User: A leucine on a target helix, touched by several binder side chains at once, marks this site on the BMC circularly permuted domain-containing protein from the Terrabacteria group.

The target is: MECRIIKSPGEGTLAILNRRKGSGPRAELDAPDAIGLVQGKLIEMVCAADIAEKAVGVTVEDIRGSCPQNMIMLAIFGDTASVLAAIEEIKRREKNKEW

The starting minibinder is: GLMPYLEEYQAAFDRMAELLRNNGSEAAKRAAVEASEAVLKRMREKGYSKTAALADRLFENHFFNQ

Modelled complex:
Amino acid sequence: MECRIIKSPGEGTLAILNRRKGSGPRAELDAPDAIGLVQGKLIEMVCAADIAEKAVGVTVEDIRGSCPQNMIMLAIFGDTASVLAAIEEIKRREKNKEW
Amino acid sequence: GLMPYLEEYQAAFDRMAELLRNNGSEAAKRAAVEASEAVLKRMREKGYSKTAALADRLFENHFFNQ
């Protein structure tokens, strides 16, 4: 499972993610302070999405790819502290096998 | 518990991905989808309806809403 954090995402980054969100593009998307990206197997992403949906101050979307693969990506949107907290909780549960 | 259902669902997901990579038949792809739906049904029957909905969304968006 791979995790990355984008702080102060640029307009182009937001446009790419907005176009690929599982809920579909929005005409107007609020610019978040940070975006967490999490990628892994279906089973990992189901658990990670559940954690993010329960986390304070963030929203979570699956991000569609351009080809069929075994990997799924999630984007976690929010302020920097909230995104970091959600990412750290996901990583902690994976490491400790507490899914 | 929940994890055996998710492991079974993962197997259906992996089979669908393999069929798409290897230009599998429409019948084989339909069977993989049906297998995934059978797991979701069992998860809902066991009280895992929220998790089933999340798994279904990720499967559908990955394969069909690109």

How do they meet?

Model: Binder helices 1 and 3 cover that leucine, target Leu42, and its nonpolar neighbours Ile43 and Val46, with polar contacts around them. All structures and outcomes here are computed, so every verdict reflects a prediction rather than a measured affinity. Each variant is built on and compared with the reference, the best design so far.

User: What happens with p.Leu6Phe, p.Phe13Tyr, p.His62Asn and p.Asn65Ser in the binder?

Model: Binder Leu6 touches target Ile43 and Val46, and Phe13 touches target Leu42, Asn70 and Ile72. Binder His62 and Asn65 hydrogen-bond to target Gln69 and Arg64, respectively. Predicted affinity is far lower, and no reliable pose emerges. Larger side chains may crowd the nonpolar patch, but no single edit can be blamed.

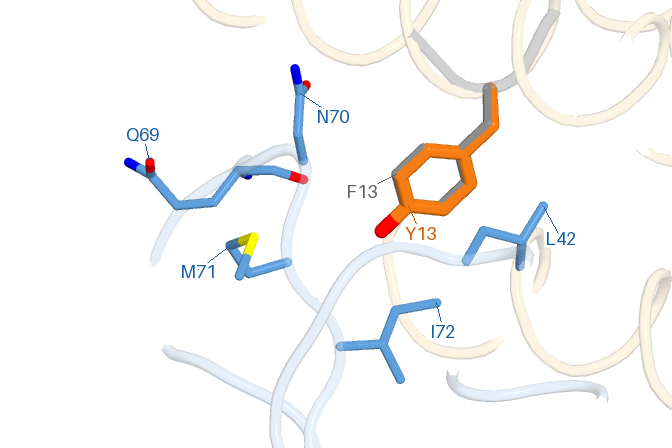
The p.Phe13Tyr edit is laid onto the reference pose near target Leu42, Asn70 and Ile72, with the old side chain gray, the new one orange and target residues blue. In every panel, a dashed line is a polar contact in that particular model; a bond that most other predictions lack is treated as absent in the text.

User: What about p.Phe13His with p.Glu60Arg?

Model: Binder Phe13 spans target Leu42, Asn70 and Ile72, while binder Glu60 has no lasting contact. This variant is expected to be a weaker binder. His13 keeps only target Leu42, and Arg60 finds no partner, so the smaller, more polar ring probably covers the patch less well.

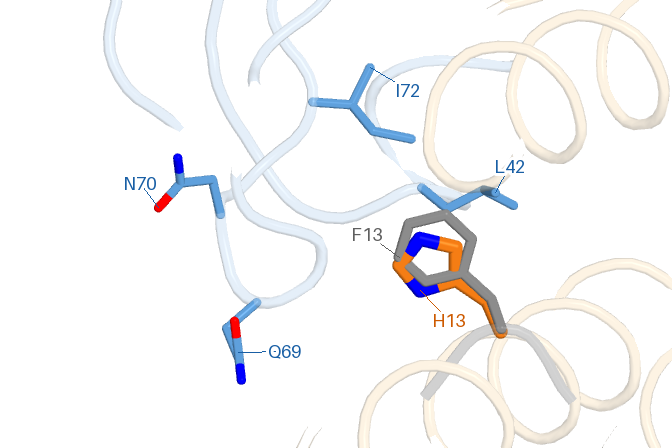
The p.Phe13His edit is shown with target Leu42, Gln69, Asn70 and Ile72.

User: And p.Gln10Asp with p.Leu58Val?

Model: Binder Gln10 hydrogen-bonds to the backbone of target Leu42 and Ile43, and Leu58 rests against target Leu42, Met45, Val46 and Asp62. The pair is predicted to destabilize the complex greatly, leaving its placement uncertain. Both replacements are shorter and may fail to reach their partners.

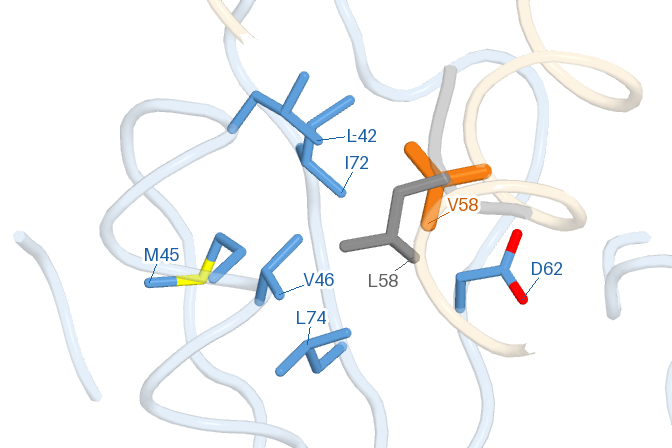
The p.Leu58Val edit is shown with target Leu42, Met45, Val46 and Asp62.

User: What does p.Phe13Arg do alone?

Model: It replaces the ring lying on target Leu42, Asn70 and Ile72. Predicted affinity decreases sharply, with no dependable pose. Burying a charge against leucine and isoleucine is probably costly.

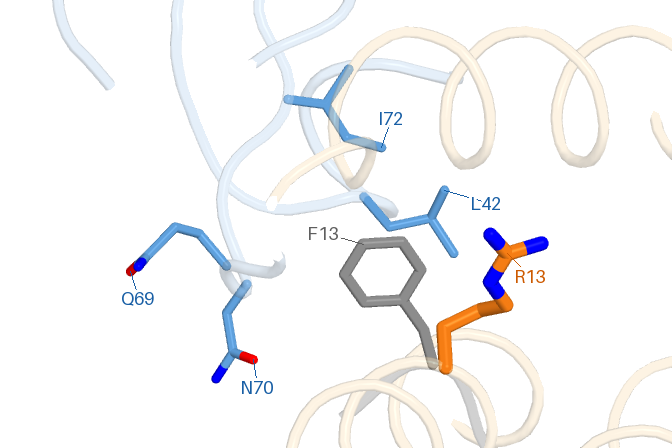
The p.Phe13Arg edit is overlaid on the reference pose beside target Leu42, Asn70 and Ile72.

User: How does p.Leu54Ile fare?

Model: Binder Leu54, in helix 3, touches target Val46, Ala49 and Asp50. Predicted affinity increases, and this variant becomes the reference. Ile54 keeps those contacts and adds target Glu53. Branching nearer the backbone may fit this stretch of target helix better while staying equally nonpolar.

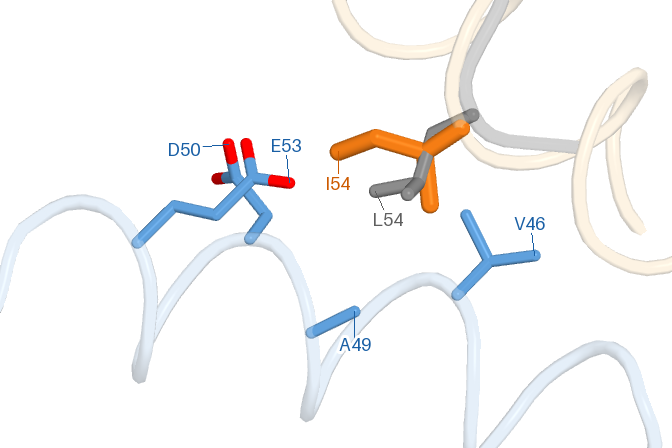
The p.Leu54Ile edit is shown with target Val46, Ala49, Asp50 and Glu53.

User: And p.Glu45Gln?

Model: Binder Glu45, in helix 2, has no consistent target partner. Predicted affinity is about the same, so the reference stays. Gln45 has no partner either, suggesting that this charge matters little.

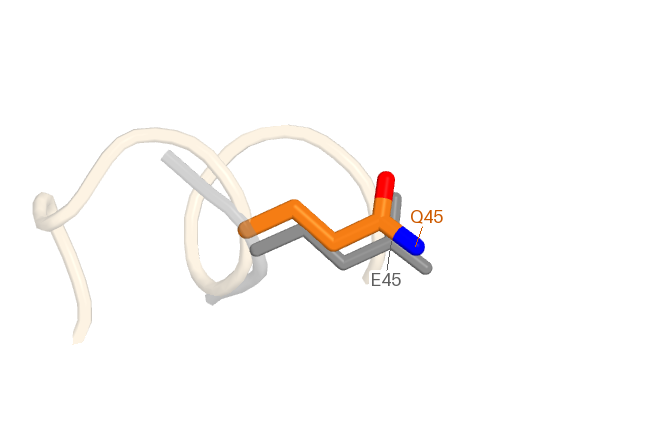
The p.Glu45Gln edit is shown with no target residue nearby.

User: What about p.Phe63Ile with p.Gln66Tyr?

Model: Binder Phe63 makes no regular contact, and the terminal Gln66 grazes target Arg64. This variant is expected to be a much weaker binder. Ile63 stays off the target, while Tyr66 hydrogen-bonds to the backbone of target Cys67. Other hydrogen bonds appear, but binder Phe13 loses target Ile72 and binder Ala17 loses target Gln69. The binder may shift, giving up packing that the new bonds cannot repay.

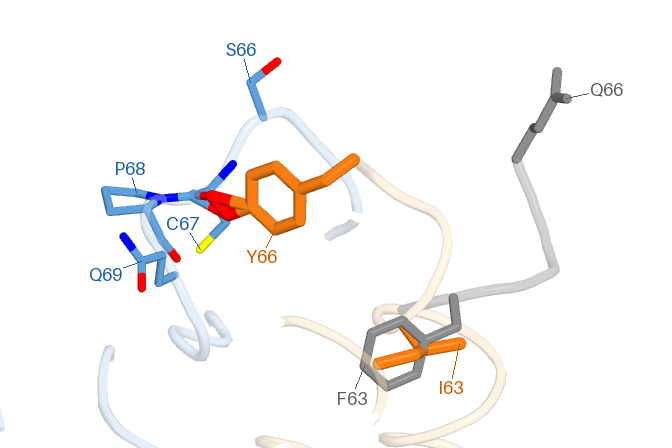
The p.Gln66Tyr and p.Phe63Ile edits are shown near target Ser66, Cys67, Pro68 and Gln69, with the old binder laid onto the new pose.

User: What follows from p.Glu7Arg with p.Lys50Arg?

Model: Binder Glu7 brushes target Ile43, and binder Lys50 has no stable contact. The pair is predicted to stabilize the complex, and both edits are carried forward. Neither arginine gains a firm partner, while binder Gln10 picks up target Lys41 and loses its bond to target Leu42. Added positive charge may suit the site's acidic residues, but the contacts do not explain the gain.

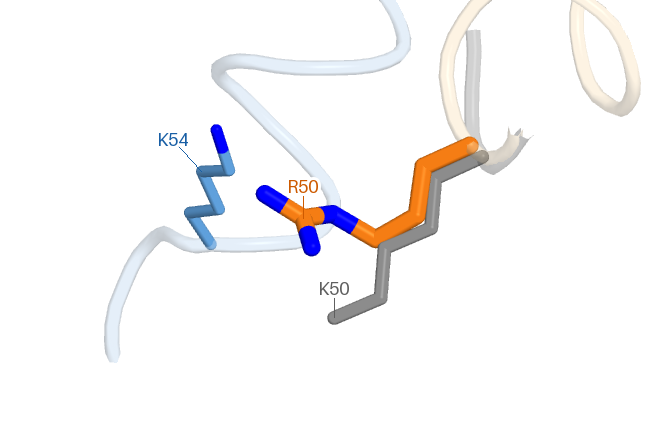
The p.Lys50Arg edit is shown with target Lys54.

User: And p.Ala12Ile with p.Glu34Asp?

Model: Neither binder residue, in helices 1 and 2, engages the target. Predicted affinity is essentially unchanged, and the reference stands. The replacements also stay clear. Binder Arg50 forms a salt bridge with target Asp50, without evident benefit.

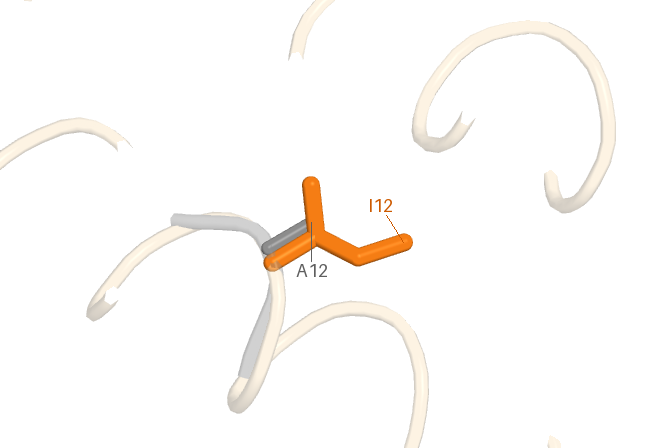
The p.Ala12Ile edit is shown with no target residue in range.

User: What about p.Ile54Ala with p.Leu58Gly?

Model: Binder Ile54 touches target Val46, Asp50 and Glu53, and Leu58 touches target Met45, Val46, Asp62 and Ile72. Predicted affinity is far lower, and the binder cannot be placed reliably. The edits probably hollow out the packing around target Val46, and glycine may also loosen helix 3.

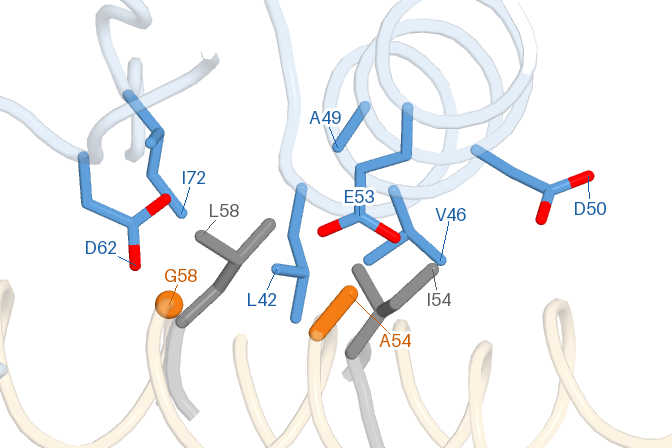
The p.Leu58Gly and p.Ile54Ala edits are shown with target Leu42, Val46, Glu53 and Asp62.

User: How do p.Gln10Glu and p.Ala17Leu do?

Model: Binder Gln10 touches target Lys41, Leu42 and Ile43, bonding to the backbone of the last, and Ala17 meets target Gln69 and Asn70. Predicted affinity decreases. Leu17 keeps its partners, but Glu10 loses the hydrogen bond and target Lys41, and binder Phe13 loses target Asn70. A neutral amide may suit this backbone better than a carboxylate, though neither edit is isolated.

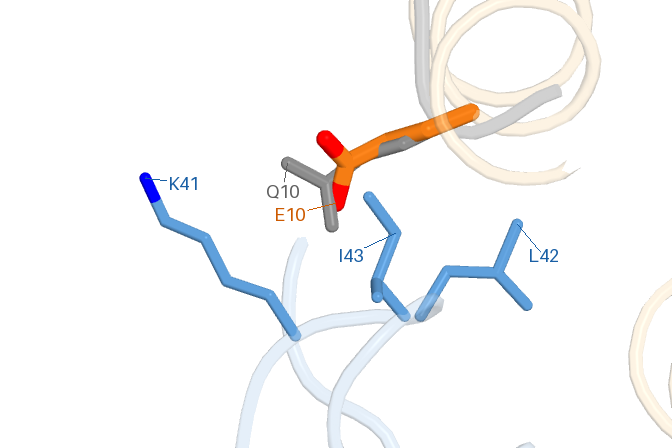
The p.Gln10Glu edit is shown with target Lys41, Leu42 and Ile43.

User: And p.Asn23Gly with p.Arg50Lys?

Model: In the reference, neither binder Asn23, in a loop, nor Arg50 holds a steady contact. The pair is predicted to destabilize the complex. Gly23 stays away, and Lys50 only skims target Asp50, Glu53 and Lys54. Arginine may reach those acids better, or glycine may make the loop too flexible.

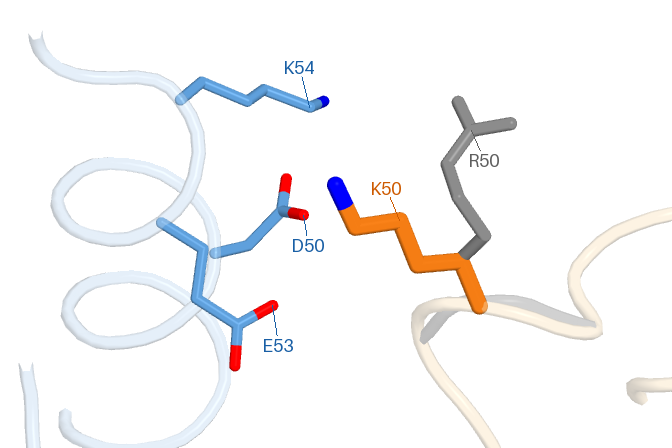
The p.Arg50Lys edit is shown with target Asp50, Glu53 and Lys54.

User: What about p.Phe13Leu with p.Ile54His?

Model: Binder Phe13 covers target Leu42, Asn70 and Ile72, and Ile54 covers target Val46, Asp50 and Glu53. This variant is expected to be a far weaker binder, with no trustworthy pose. Losing the flat ring and putting a polar group beside target Val46 may undermine both helices' packing.

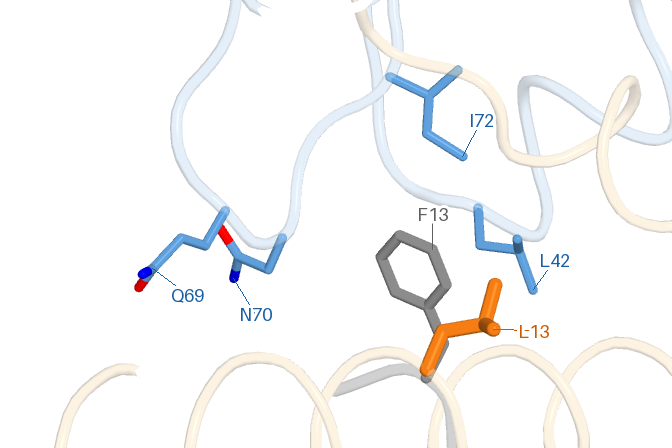
The p.Phe13Leu edit is laid onto the reference pose near target Leu42, Asn70 and Ile72.

User: What does p.Gly24Ala do?

Model: Binder Gly24 lies in a loop outside the interface. Predicted affinity hardly changes, so the edit is not kept. Ala24 makes no contact either, and although binder Gln10 and Arg50 adjust theirs, the loop seems simply to tolerate a methyl group.

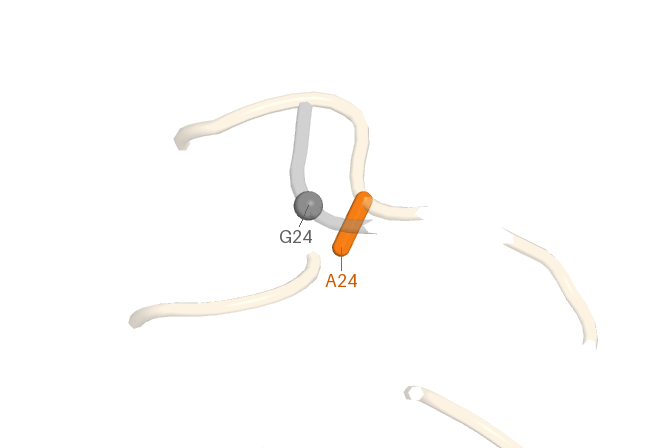
The p.Gly24Ala edit is shown without any nearby target residue.

User: And p.Lys29Leu?

Model: Binder Lys29, in helix 2, has no persistent target contact. Predicted affinity is lower. Leu29 has none either. Elsewhere, binder Ala17 and Asn61 lose packing on target Asn70 and Arg64 while other contacts form. Any effect is probably indirect, and the contacts offer no clear cause.

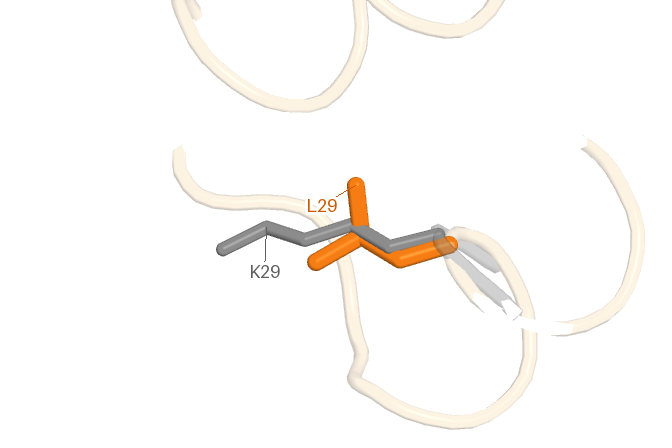
The p.Lys29Leu edit is shown with no target residue close enough to draw.

User: What happens with p.Gly1Ser, p.Leu2Pro, p.Ala12Ile and p.Ser49Asp?

Model: None of these binder residues regularly meets the target. Predicted affinity is higher, and all four edits enter the reference. The new residues also stay off the interface, but binder Gln10 regains its bond to target Leu42 and binder Arg50 pairs with target Asp50. Proline and aspartate often favor helix starts and may steady helices 1 and 3, though the credit cannot be divided.

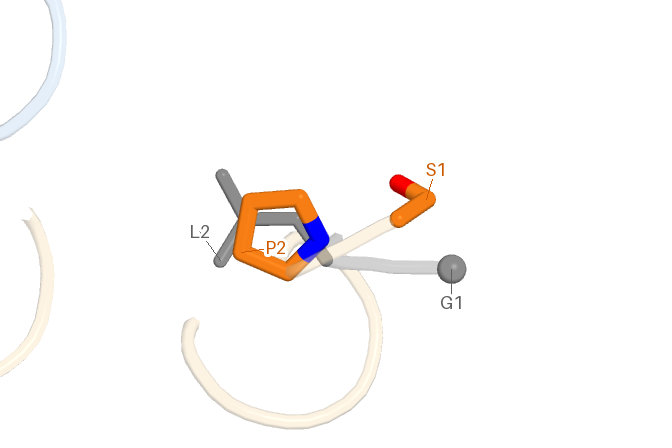
The p.Gly1Ser and p.Leu2Pro edits are shown with no target residue nearby.

User: What about p.Leu6Phe, p.Phe13Tyr, p.Arg57Asn and p.Leu58Asn?

Model: Binder Leu6, Phe13 and Leu58 together cover target Leu42, Ile43, Met45, Val46 and Ile72, while Arg57 forms salt bridges with target Glu53, Glu61 and Asp62. The set is predicted to destabilize the complex severely, and no convincing pose remains. Disturbed nonpolar packing and lost charge pairing could both contribute.

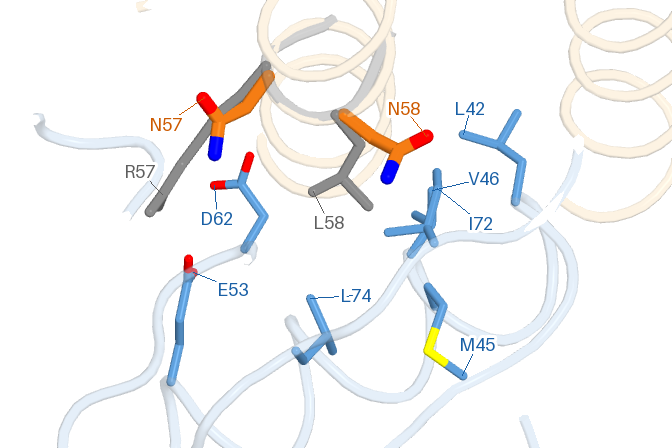
The p.Leu58Asn and p.Arg57Asn edits are overlaid on the reference pose near target Met45, Val46, Glu53 and Asp62.

User: And p.Ala17Tyr with p.Leu20Gln?

Model: Binder Ala17 rests on target Gln69, which binder Leu20 only just reaches. This variant is expected to be a stronger binder and becomes the reference. Tyr17 lies against target Asn70, and Gln20 has no steady partner. Binder His62 now touches and hydrogen-bonds to target Asn70, and binder Leu58 adds target Leu42. The larger ring may help enclose this target loop, although either edit could contribute.

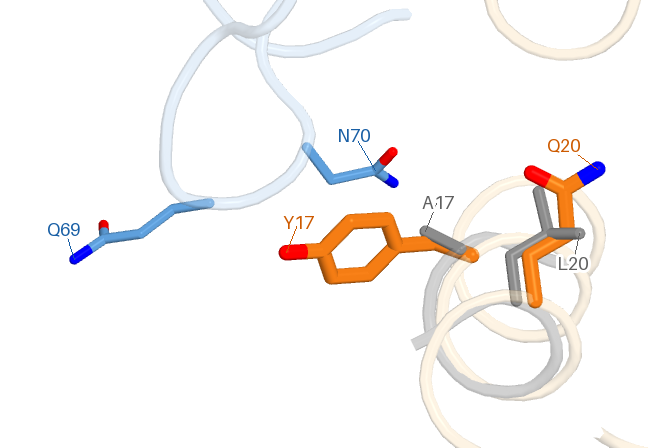
The p.Ala17Tyr and p.Leu20Gln edits are shown with target Gln69 and Asn70.

User: Which design is best overall?

Model: That last variant, whose predicted affinity is far higher than the starting design's. It carries p.Gly1Ser, p.Leu2Pro, p.Glu7Arg, p.Ala12Ile, p.Ala17Tyr, p.Leu20Gln, p.Ser49Asp, p.Lys50Arg and p.Leu54Ile.

Its sequence is: SPMPYLREYQAIFDRMYELQRNNGSEAAKRAAVEASEAVLKRMREKGYDRTAAIADRLFENHFFNQ

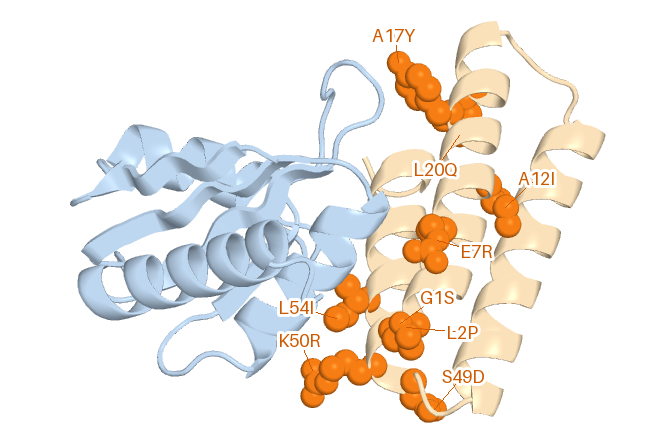
The final complex is shown with the target pale blue, the binder pale orange and side chains that differ from the start as orange spheres.

User: What does this target want from a binder?

Model: The predictions favor nonpolar cover over target Leu42, Ile43, Val46 and Ile72, supplied by binder Leu6, Phe13, Ile54 and Leu58. Single edits support phenylalanine over arginine at binder position 13 and isoleucine over leucine at 54. The other interface preferences rest on combined edits and modelled contacts.

Around that core, they favor a neutral Gln10 in the binder for bonding to the target backbone, binder Arg50 facing target Asp50 and Glu53, and binder Tyr17 and His62 around target Asn70. Binder Asn61 and Asn65 add hydrogen bonds to target Asp62 and Arg64.

They disfavor variants with smaller or more polar residues at binder positions 13, 54 and 58, or an acid at 10. Residues off the interface also call for care, since variants replacing binder Lys29 or Phe63 have lower predicted affinity even as new hydrogen bonds appear.